The target is a site-specific recombinase from Lactobacillaceae, a protein related to the DNA invertase Pin.

Target sequence, possibly a single domain: MAKIGYARVSTRDQNLARQIEQLHDAGVNKIFQEKLSGKNADRPQLKAMLDYIRDDDEVVVLSLDRLGRNSHDLTDIIETIRHRGAQLNVLNLPSFASIEDPNLRNW

Starting minibinder: PSEEEFRMLVRRLERVVERIFKRYKTPKGIINARKRYKRRAERANPYGDPLLSEFIGLINVALRIYEMAAAQ

A model of the two together, with the target as the first chain:
């Protein structure tokens, strides 16, 4: 099982280092990262990540708008992750694992 | 939607999901609450407003993510 990160910024967004730091803080050990230009909407690192992941892996992103550009795009990406047997962890969304209080977990 | 519009919709989704996690005690309860939010939003959008339709799509995305997490 591996934790695999994906990070994306636009051509003028300089917070890629912050995204990578947050992914490392979450225990990610391999990060696919992109800096997209306005001239090219191709996402080769996303494609590479989707080809890399395997059963029991965990994909980690900061937020959904870093993973996809609209809900249809996100649906396609998420179904690919599921088809590969991997999990998805979106750090800006609460997760069942984010309930660290034992009493909250027993709910 | 524009990049900014989509980012704003994602932030709104994040707030809705936080409220659900504060109120409900189990993964099943959380998933069911999100299904109710989805149905409510669909009924409020009979004419297919593009941004509301996109937000409903984001609710479906979140439902899918949490269903996958609950299946572990």
């Amino acid at each position: 099982m591996a934790k695999i990160g994906y990070a994306r910024v636009s051509t003028r967004d300089q917070n890629l280092a912050r995204q990578i730091e947050q992914l490392h803080d979450a225990g990610v050990n391999k990060i696919f990262q992109e800096k997209l230009s306005g001239k090219n909407a191709d996402r080769p690192q996303l494609k590479a990540m989707l080809d890399y992941i395997r059963d029991d892996d965990e994909v980690v992103v900061l937020s959904l708008d870093r993973l996809g550009r609209n809900s249809h795009d996100l649906t396609d990406i998420i179904e690919t992750i599921r088809h590969r047997g991997a999990q998805l962890n979106v750090l800006n969304l609460p997760s069942f694992a984010s309930i660290e209080d034992p009493n909250l977990r027993n709910w | 939607p524009s990049e900014e519009e989509f980012r704003m919709l994602v932030r709104r989704l994040e707030r809705v999901v936080e409220r659900i996690f504060k109120r409900y005690k189990t993964p099943k309860g959380i998933i069911n609450a999100r299904k109710r939010y989805k149905r409510r939003a669909e009924r409020a959008n009979p004419y297919g407003d593009p941004l509301l339709s996109e937000f409903i799509g984001l609710i479906n995305v979140a439902l899918r993510i949490y269903e996958m997490a609950a299946a572990q």

Nothing here was measured: every structure and outcome is a computer prediction.

Does R64L improve recognition of the target? No, predicted recognition is unaffected. On the binder's third helix, R64 forms a salt bridge with the target's E79 but also sits near the like charge of its R82. Leucine gives up both the attraction and the repulsion, and rests against the target's I78 and E79 instead. These changes may roughly cancel. The starting design remains the parent, the best design so far and the basis for the next variant.

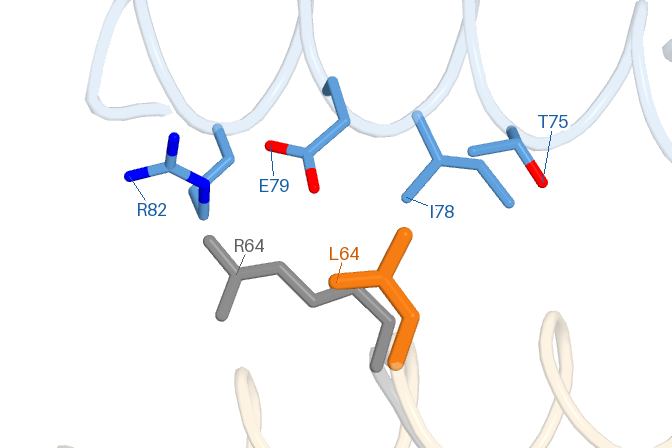
R64L beside the target's T75, I78, E79 and R82, with the old side chain in gray, the new one in orange and target residues in blue. These views use one predicted model apiece and draw its polar contacts as dashes; the text counts only contacts that most of the models share.

If the parent acquires F6M, which way would binding move? Probably nowhere; the prediction stays flat. F6, on the first helix, lies against the target's D65, R69, N70 and L74. Methionine, still hydrophobic but slimmer and more flexible, keeps the first three and loses L74. That seems tolerable in this parent, but there is no gain to carry forward.

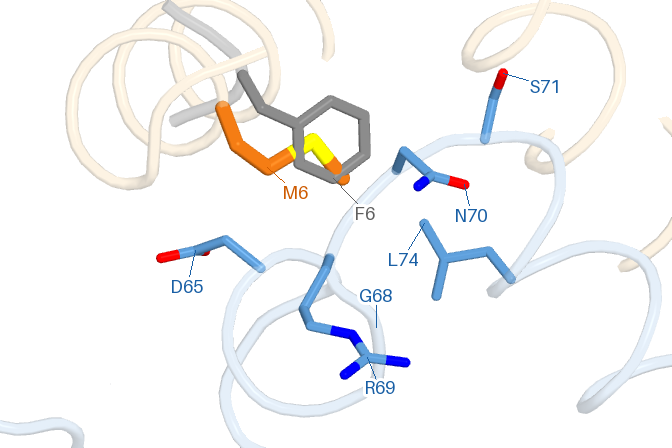
F6M with the target's D65, G68, R69, N70, S71 and L74.

Does V10T/I65F weaken or strengthen binding? Neither; predicted binding is steady. V10, on the first helix, touches the target's L64 and D65. Threonine is similar in size but has a hydroxyl, and it gains a hydrogen bond to D65 while losing L64. On the third helix, replacing I65 with phenylalanine shifts the contacts from the target's I78 and L88 to L88, V90 and L93. Each mutation trades one interaction for another, and the pair is set aside.

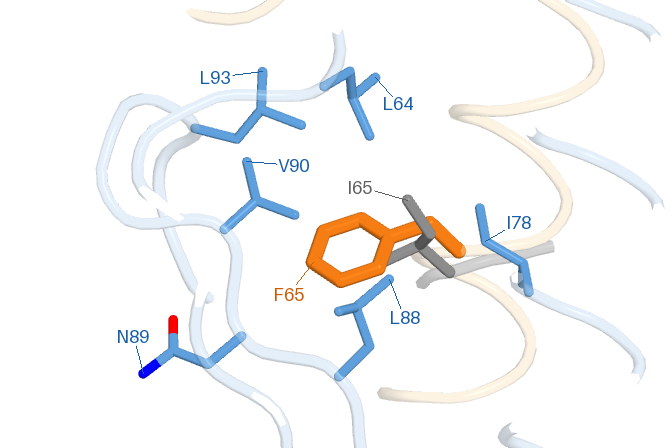
I65F with the target's L64, I78, L88, N89, V90 and L93.

Would dropping P46K from the panel mean missing a better binder? Yes, it is predicted to bind better, and it becomes the parent. Position 46 lies in a binder loop, where neither proline nor lysine makes lasting contact with the target. Elsewhere, the binder's K28 now reaches the target's W107 and its L58 reaches S71, while its F21 loses S95 and F96. Removing a rigid proline might let the helices settle differently, but the contacts offer no clear explanation.

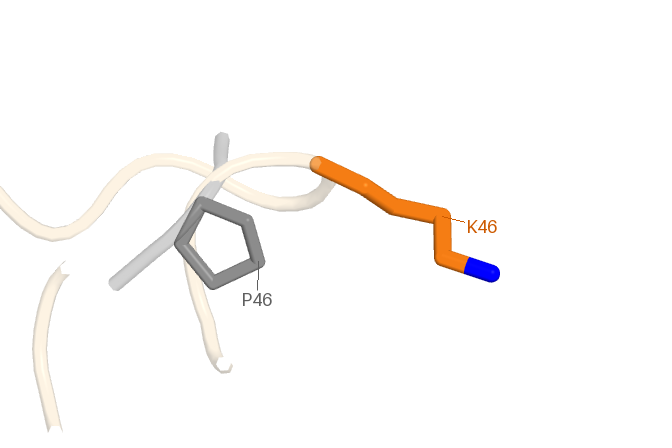
P46K, with the old binder laid onto the variant's pose and no target residue near enough to draw.

Would the E54Q/M68L variant bind better or worse than the parent? Worse, by prediction, so the parent stays. Both positions are on the third helix. Glutamine at 54 keeps the glutamate's hydrogen bonds to the target's S71, but drops the negative charge and the close packing there. M68 spans the target's I78 and R82, whereas the shorter, branched leucine reaches only R82. Either loss could matter, and this variant cannot separate them.

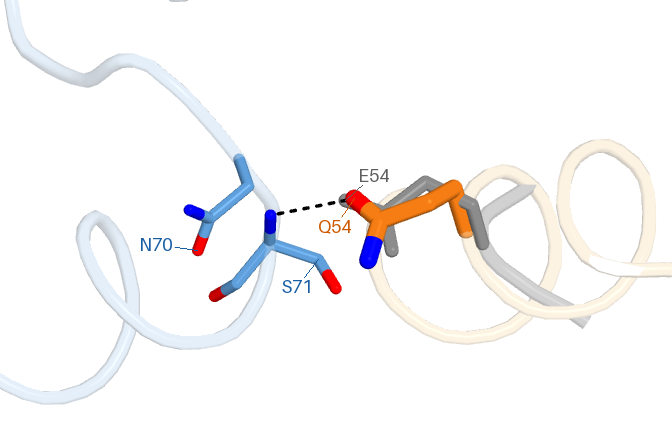
E54Q with the target's N70 and S71.

Does F6M improve recognition now that the parent carries P46K? No, predicted recognition worsens, and the mutation is left behind. As before, methionine keeps the target's D65, R69 and N70 but misses L74. This time the binder also loses the salt bridge from its R7 to the target's D65, and the contact from its K28 to W107. The ring may help seat the first helix in a way this parent depends on more. A mutation that is harmless in one background can be costly in another.

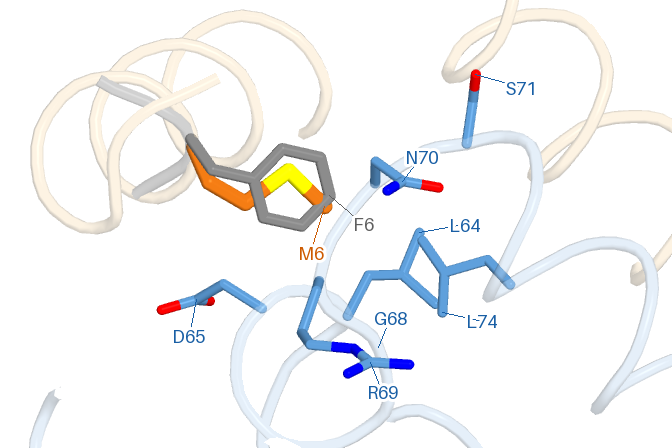
F6M with the target's L64, D65, G68, R69, N70, S71 and L74.

If the parent acquires E14Q, where would binding go? Downward, most likely, so E14 stays. This first-helix glutamate hydrogen bonds to the target's N92 but lies near the negative D65. Glutamine removes that repulsion and still touches N92, bonding to its backbone. However, the binder's R11 loses its salt bridge to the target's D65. One possibility is that E14 helps position R11, about a helical turn away. A nearby like charge is not enough to show that a residue should be replaced.

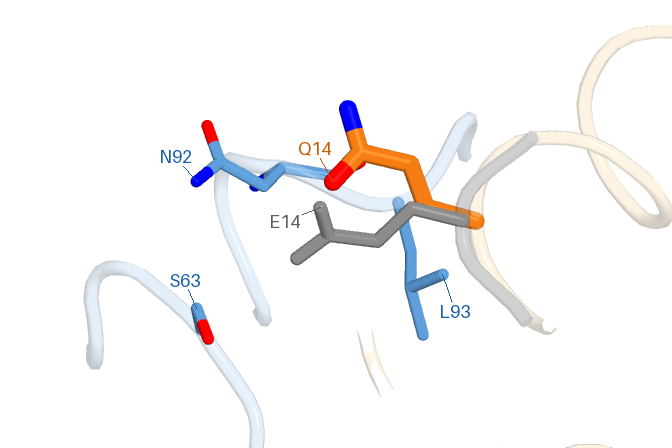
E14Q with the target's S63, N92 and L93.

Does P1T/F21M weaken or strengthen binding? Neither, in the prediction, and the parent is unchanged. At the binder's N-terminus, P1 touches the target's N70, while threonine finds no stable partner. On the first helix, F21 lies against the target's P94 and I99, and methionine keeps only P94. The two lost contacts appear dispensable, though new ones from the binder's E67 to the target's W107 and from its Q72 to Q87 may compensate.

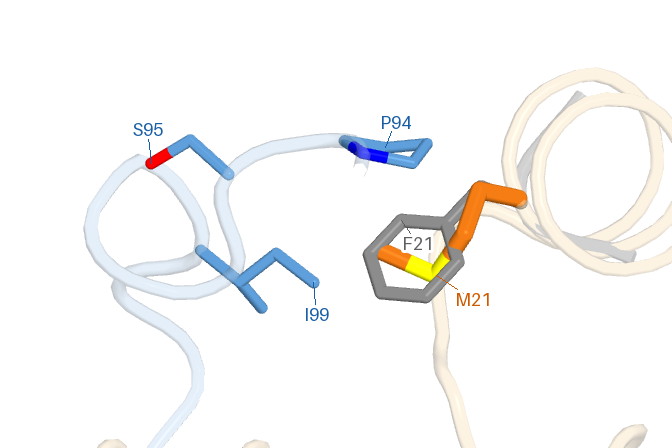
F21M with the target's P94, S95 and I99.

Would leaving out F6K/R64I mean missing a better binder? No, predicted binding falls sharply, and the pair is discarded. Lysine at 6 gives up all of the ring's packing against the target's D65, R69, N70 and L74, making just a hydrogen bond to the R69 backbone. Isoleucine at 64 loses the salt bridge and only grazes the target's T75, I78 and E79. The binder's E3 also loses its links to the target's R8 and S10. Putting a charge in place of the ring is a plausible cause, given the F6M results, but R64I may contribute too.

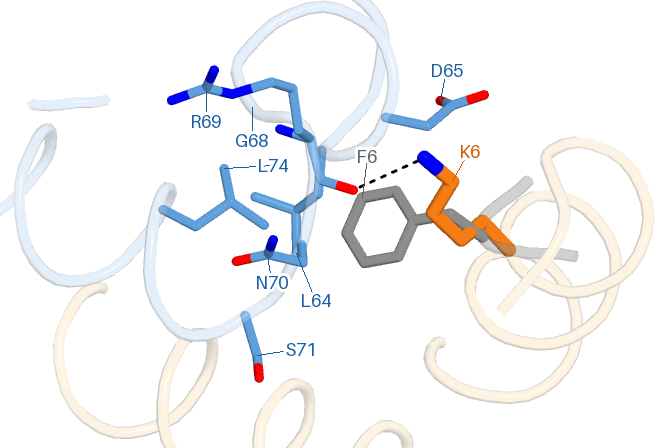
F6K with the target's L64, D65, G68, R69, N70, S71 and L74.

Would the V61Q variant bind better or worse than the parent? It is predicted to bind worse, so valine stays. From the third helix, V61 nestles against the target's L64, S71 and L74. Glutamine keeps L74, reaches T75 and I78 and hydrogen bonds to T75, but leaves L64 and S71. The binder's M68 also loses the target's I78. The likely lesson is that one new hydrogen bond does not pay for placing a longer, polar side chain in a largely hydrophobic patch.

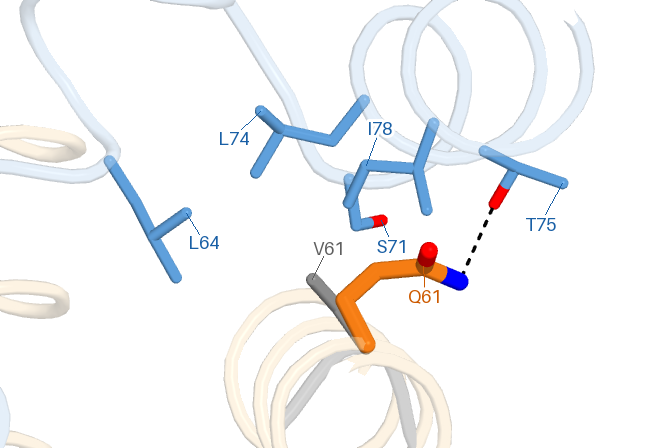
V61Q with the target's L64, S71, L74, T75 and I78.

Does E3Q/L13K improve recognition? No, predicted recognition is far worse, and neither mutation is kept. Both are on the first helix. E3 forms a salt bridge with the target's R8 and a hydrogen bond to S10, despite the nearby negative D13. Neutral glutamine holds neither. L13 only brushes the target's L64, and lysine brushes L64 and L93, bringing a charge close to two hydrophobic side chains. The binder's R11 also loses its salt bridge to the target's D65. Both mutations could be doing harm.

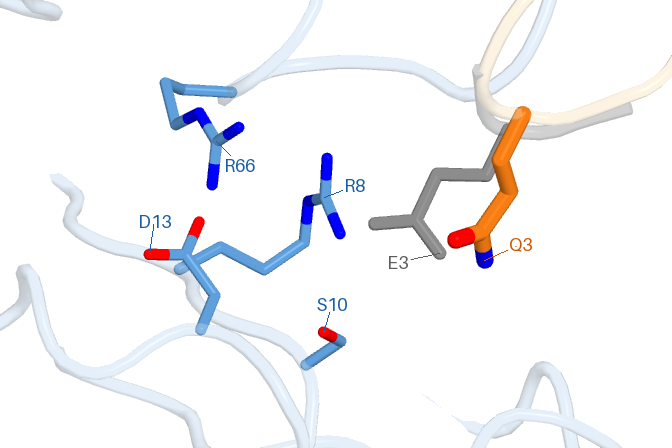
E3Q with the target's R8, S10, D13 and R66.

If the parent acquires P1R/E3A, which way would binding move? Downward, in the prediction, so the parent stands. Arginine at 1 loses the proline's contact with the target's N70, and alanine at 3 loses the glutamate's bonds to R8 and S10. The N70 contact also vanished in P1T/F21M without evident cost, which casts suspicion on position 3. Both variants lacking E3 fare worse, suggesting that its charge is useful, although it is never changed alone.

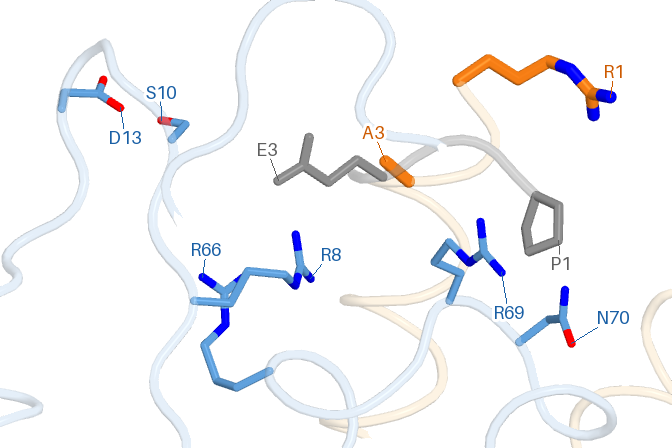
E3A and P1R with the target's R8, S10, D13, R66, R69 and N70.

Does R34L/R64L weaken or strengthen binding? It strengthens predicted binding, and this variant becomes the parent. Position 34, on the second helix, has no persistent target contact with either side chain. Leucine at 64 again trades the salt bridge and the repulsion from the target's R82 for packing against I78 and E79. The binder's F21 also regains the target's S95 and F96, and its E14 regains L93. R64L alone made no difference in the starting design, so the gain could come from R34L, from the pair, or from R64L acting differently alongside K46.

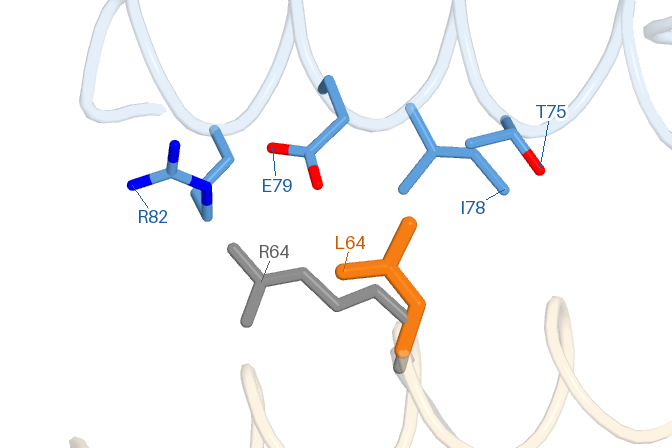
R64L with the target's T75, I78, E79 and R82.

Would skipping F21M/K22R mean missing a better binder? No, predicted binding is about the same, and the parent is retained. Methionine at 21 now reproduces all the ring's contacts, with the target's P94, S95, F96 and I99. Next door on the first helix, K22R preserves the positive charge, and neither side chain engages the target consistently. With both F21M variants holding level, this site seems content with a large hydrophobic residue, aromatic or not.

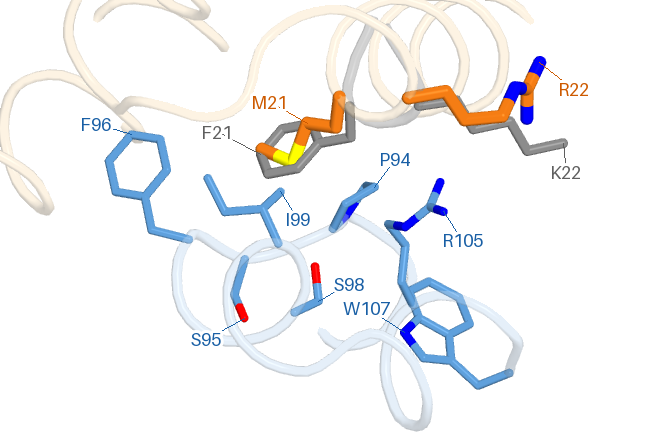
F21M and K22R with the target's P94, S95, F96, S98, I99, R105 and W107.

Would the P27D variant bind better or worse than the parent? Neither; it is predicted to be about equal and is not adopted. P27, near the start of the second helix, rests against the target's F96, and aspartate does the same. Both residues suit the beginning of a helix, which may be why such different chemistry is tolerated.

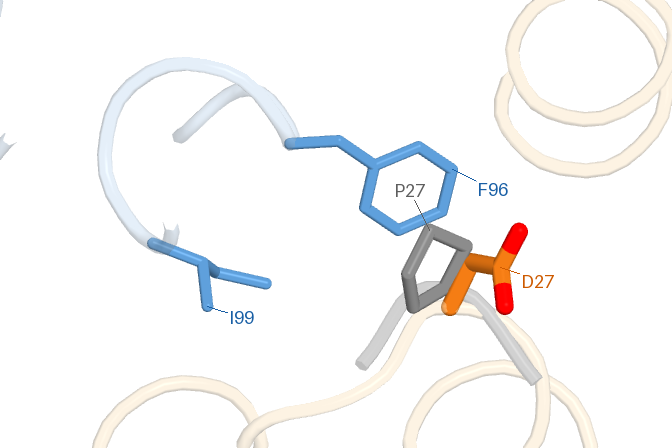
P27D with the target's F96 and I99.

Does K22R/E54D improve recognition? No, predicted recognition is unaffected, so the parent stays. Position 22 again has no regular target partner. E54 touches the target's N70 and hydrogen bonds to both the side chain and backbone of S71. Aspartate, one carbon shorter, keeps the charge but hardly reaches S71. Those hydrogen bonds therefore look less important than their geometry suggests, especially as E54Q/M68L kept them and still fared worse.

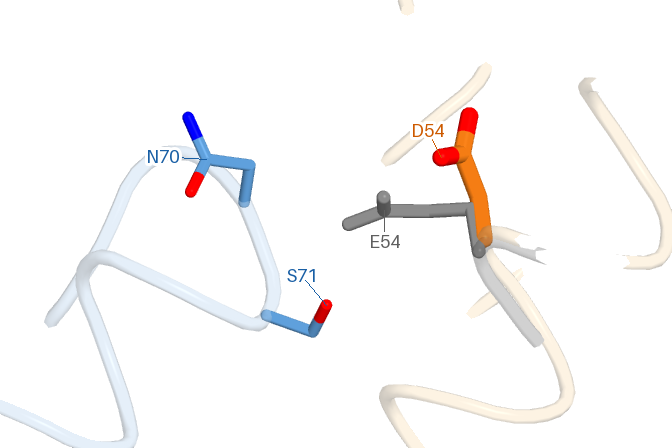
E54D with the target's N70 and S71.

The best design overall carries R34L/P46K/R64L. It is predicted to bind far better than the start, with a confidently modelled interface, even though only one of its three mutations makes steady contact with the target.

Final sequence: PSEEEFRMLVRRLERVVERIFKRYKTPKGIINALKRYKRRAERANKYGDPLLSEFIGLINVALLIYEMAAAQ

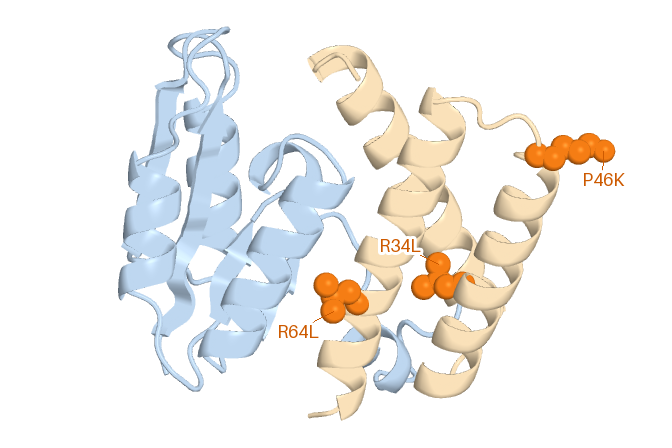
The final complex, with the target in pale blue, the binder in pale orange and side chains that differ from the start as orange spheres.

So what does this target want from a binder? The predictions favor hydrophobic cover over its L64, L74 and I78: an aromatic ring at binder position 6, a compact nonpolar residue at 61, and support from V10, L64, I65 and M68. A second patch, around the target's L93, P94, F96 and I99, is covered by the binder's V17, I30, Y66, A69 and a large hydrophobic residue at 21, though most of these are untested.

Around that packing, the predictions favor keeping the binder's E3 opposite the target's R8 and S10, its R7 and R11 opposite D65, and its E14 beside N92. Positions 22 and 27 look tolerant, and 54 accepts a shorter acid. The changes to avoid are a polar residue at 61, neutralizing E14 and, on the evidence of paired mutations, lysine at 6 or 13 and the loss of E3. Finally, the predictions favor K46 and, together with the binder's L64, L34, so positions that never touch the target deserve attention too.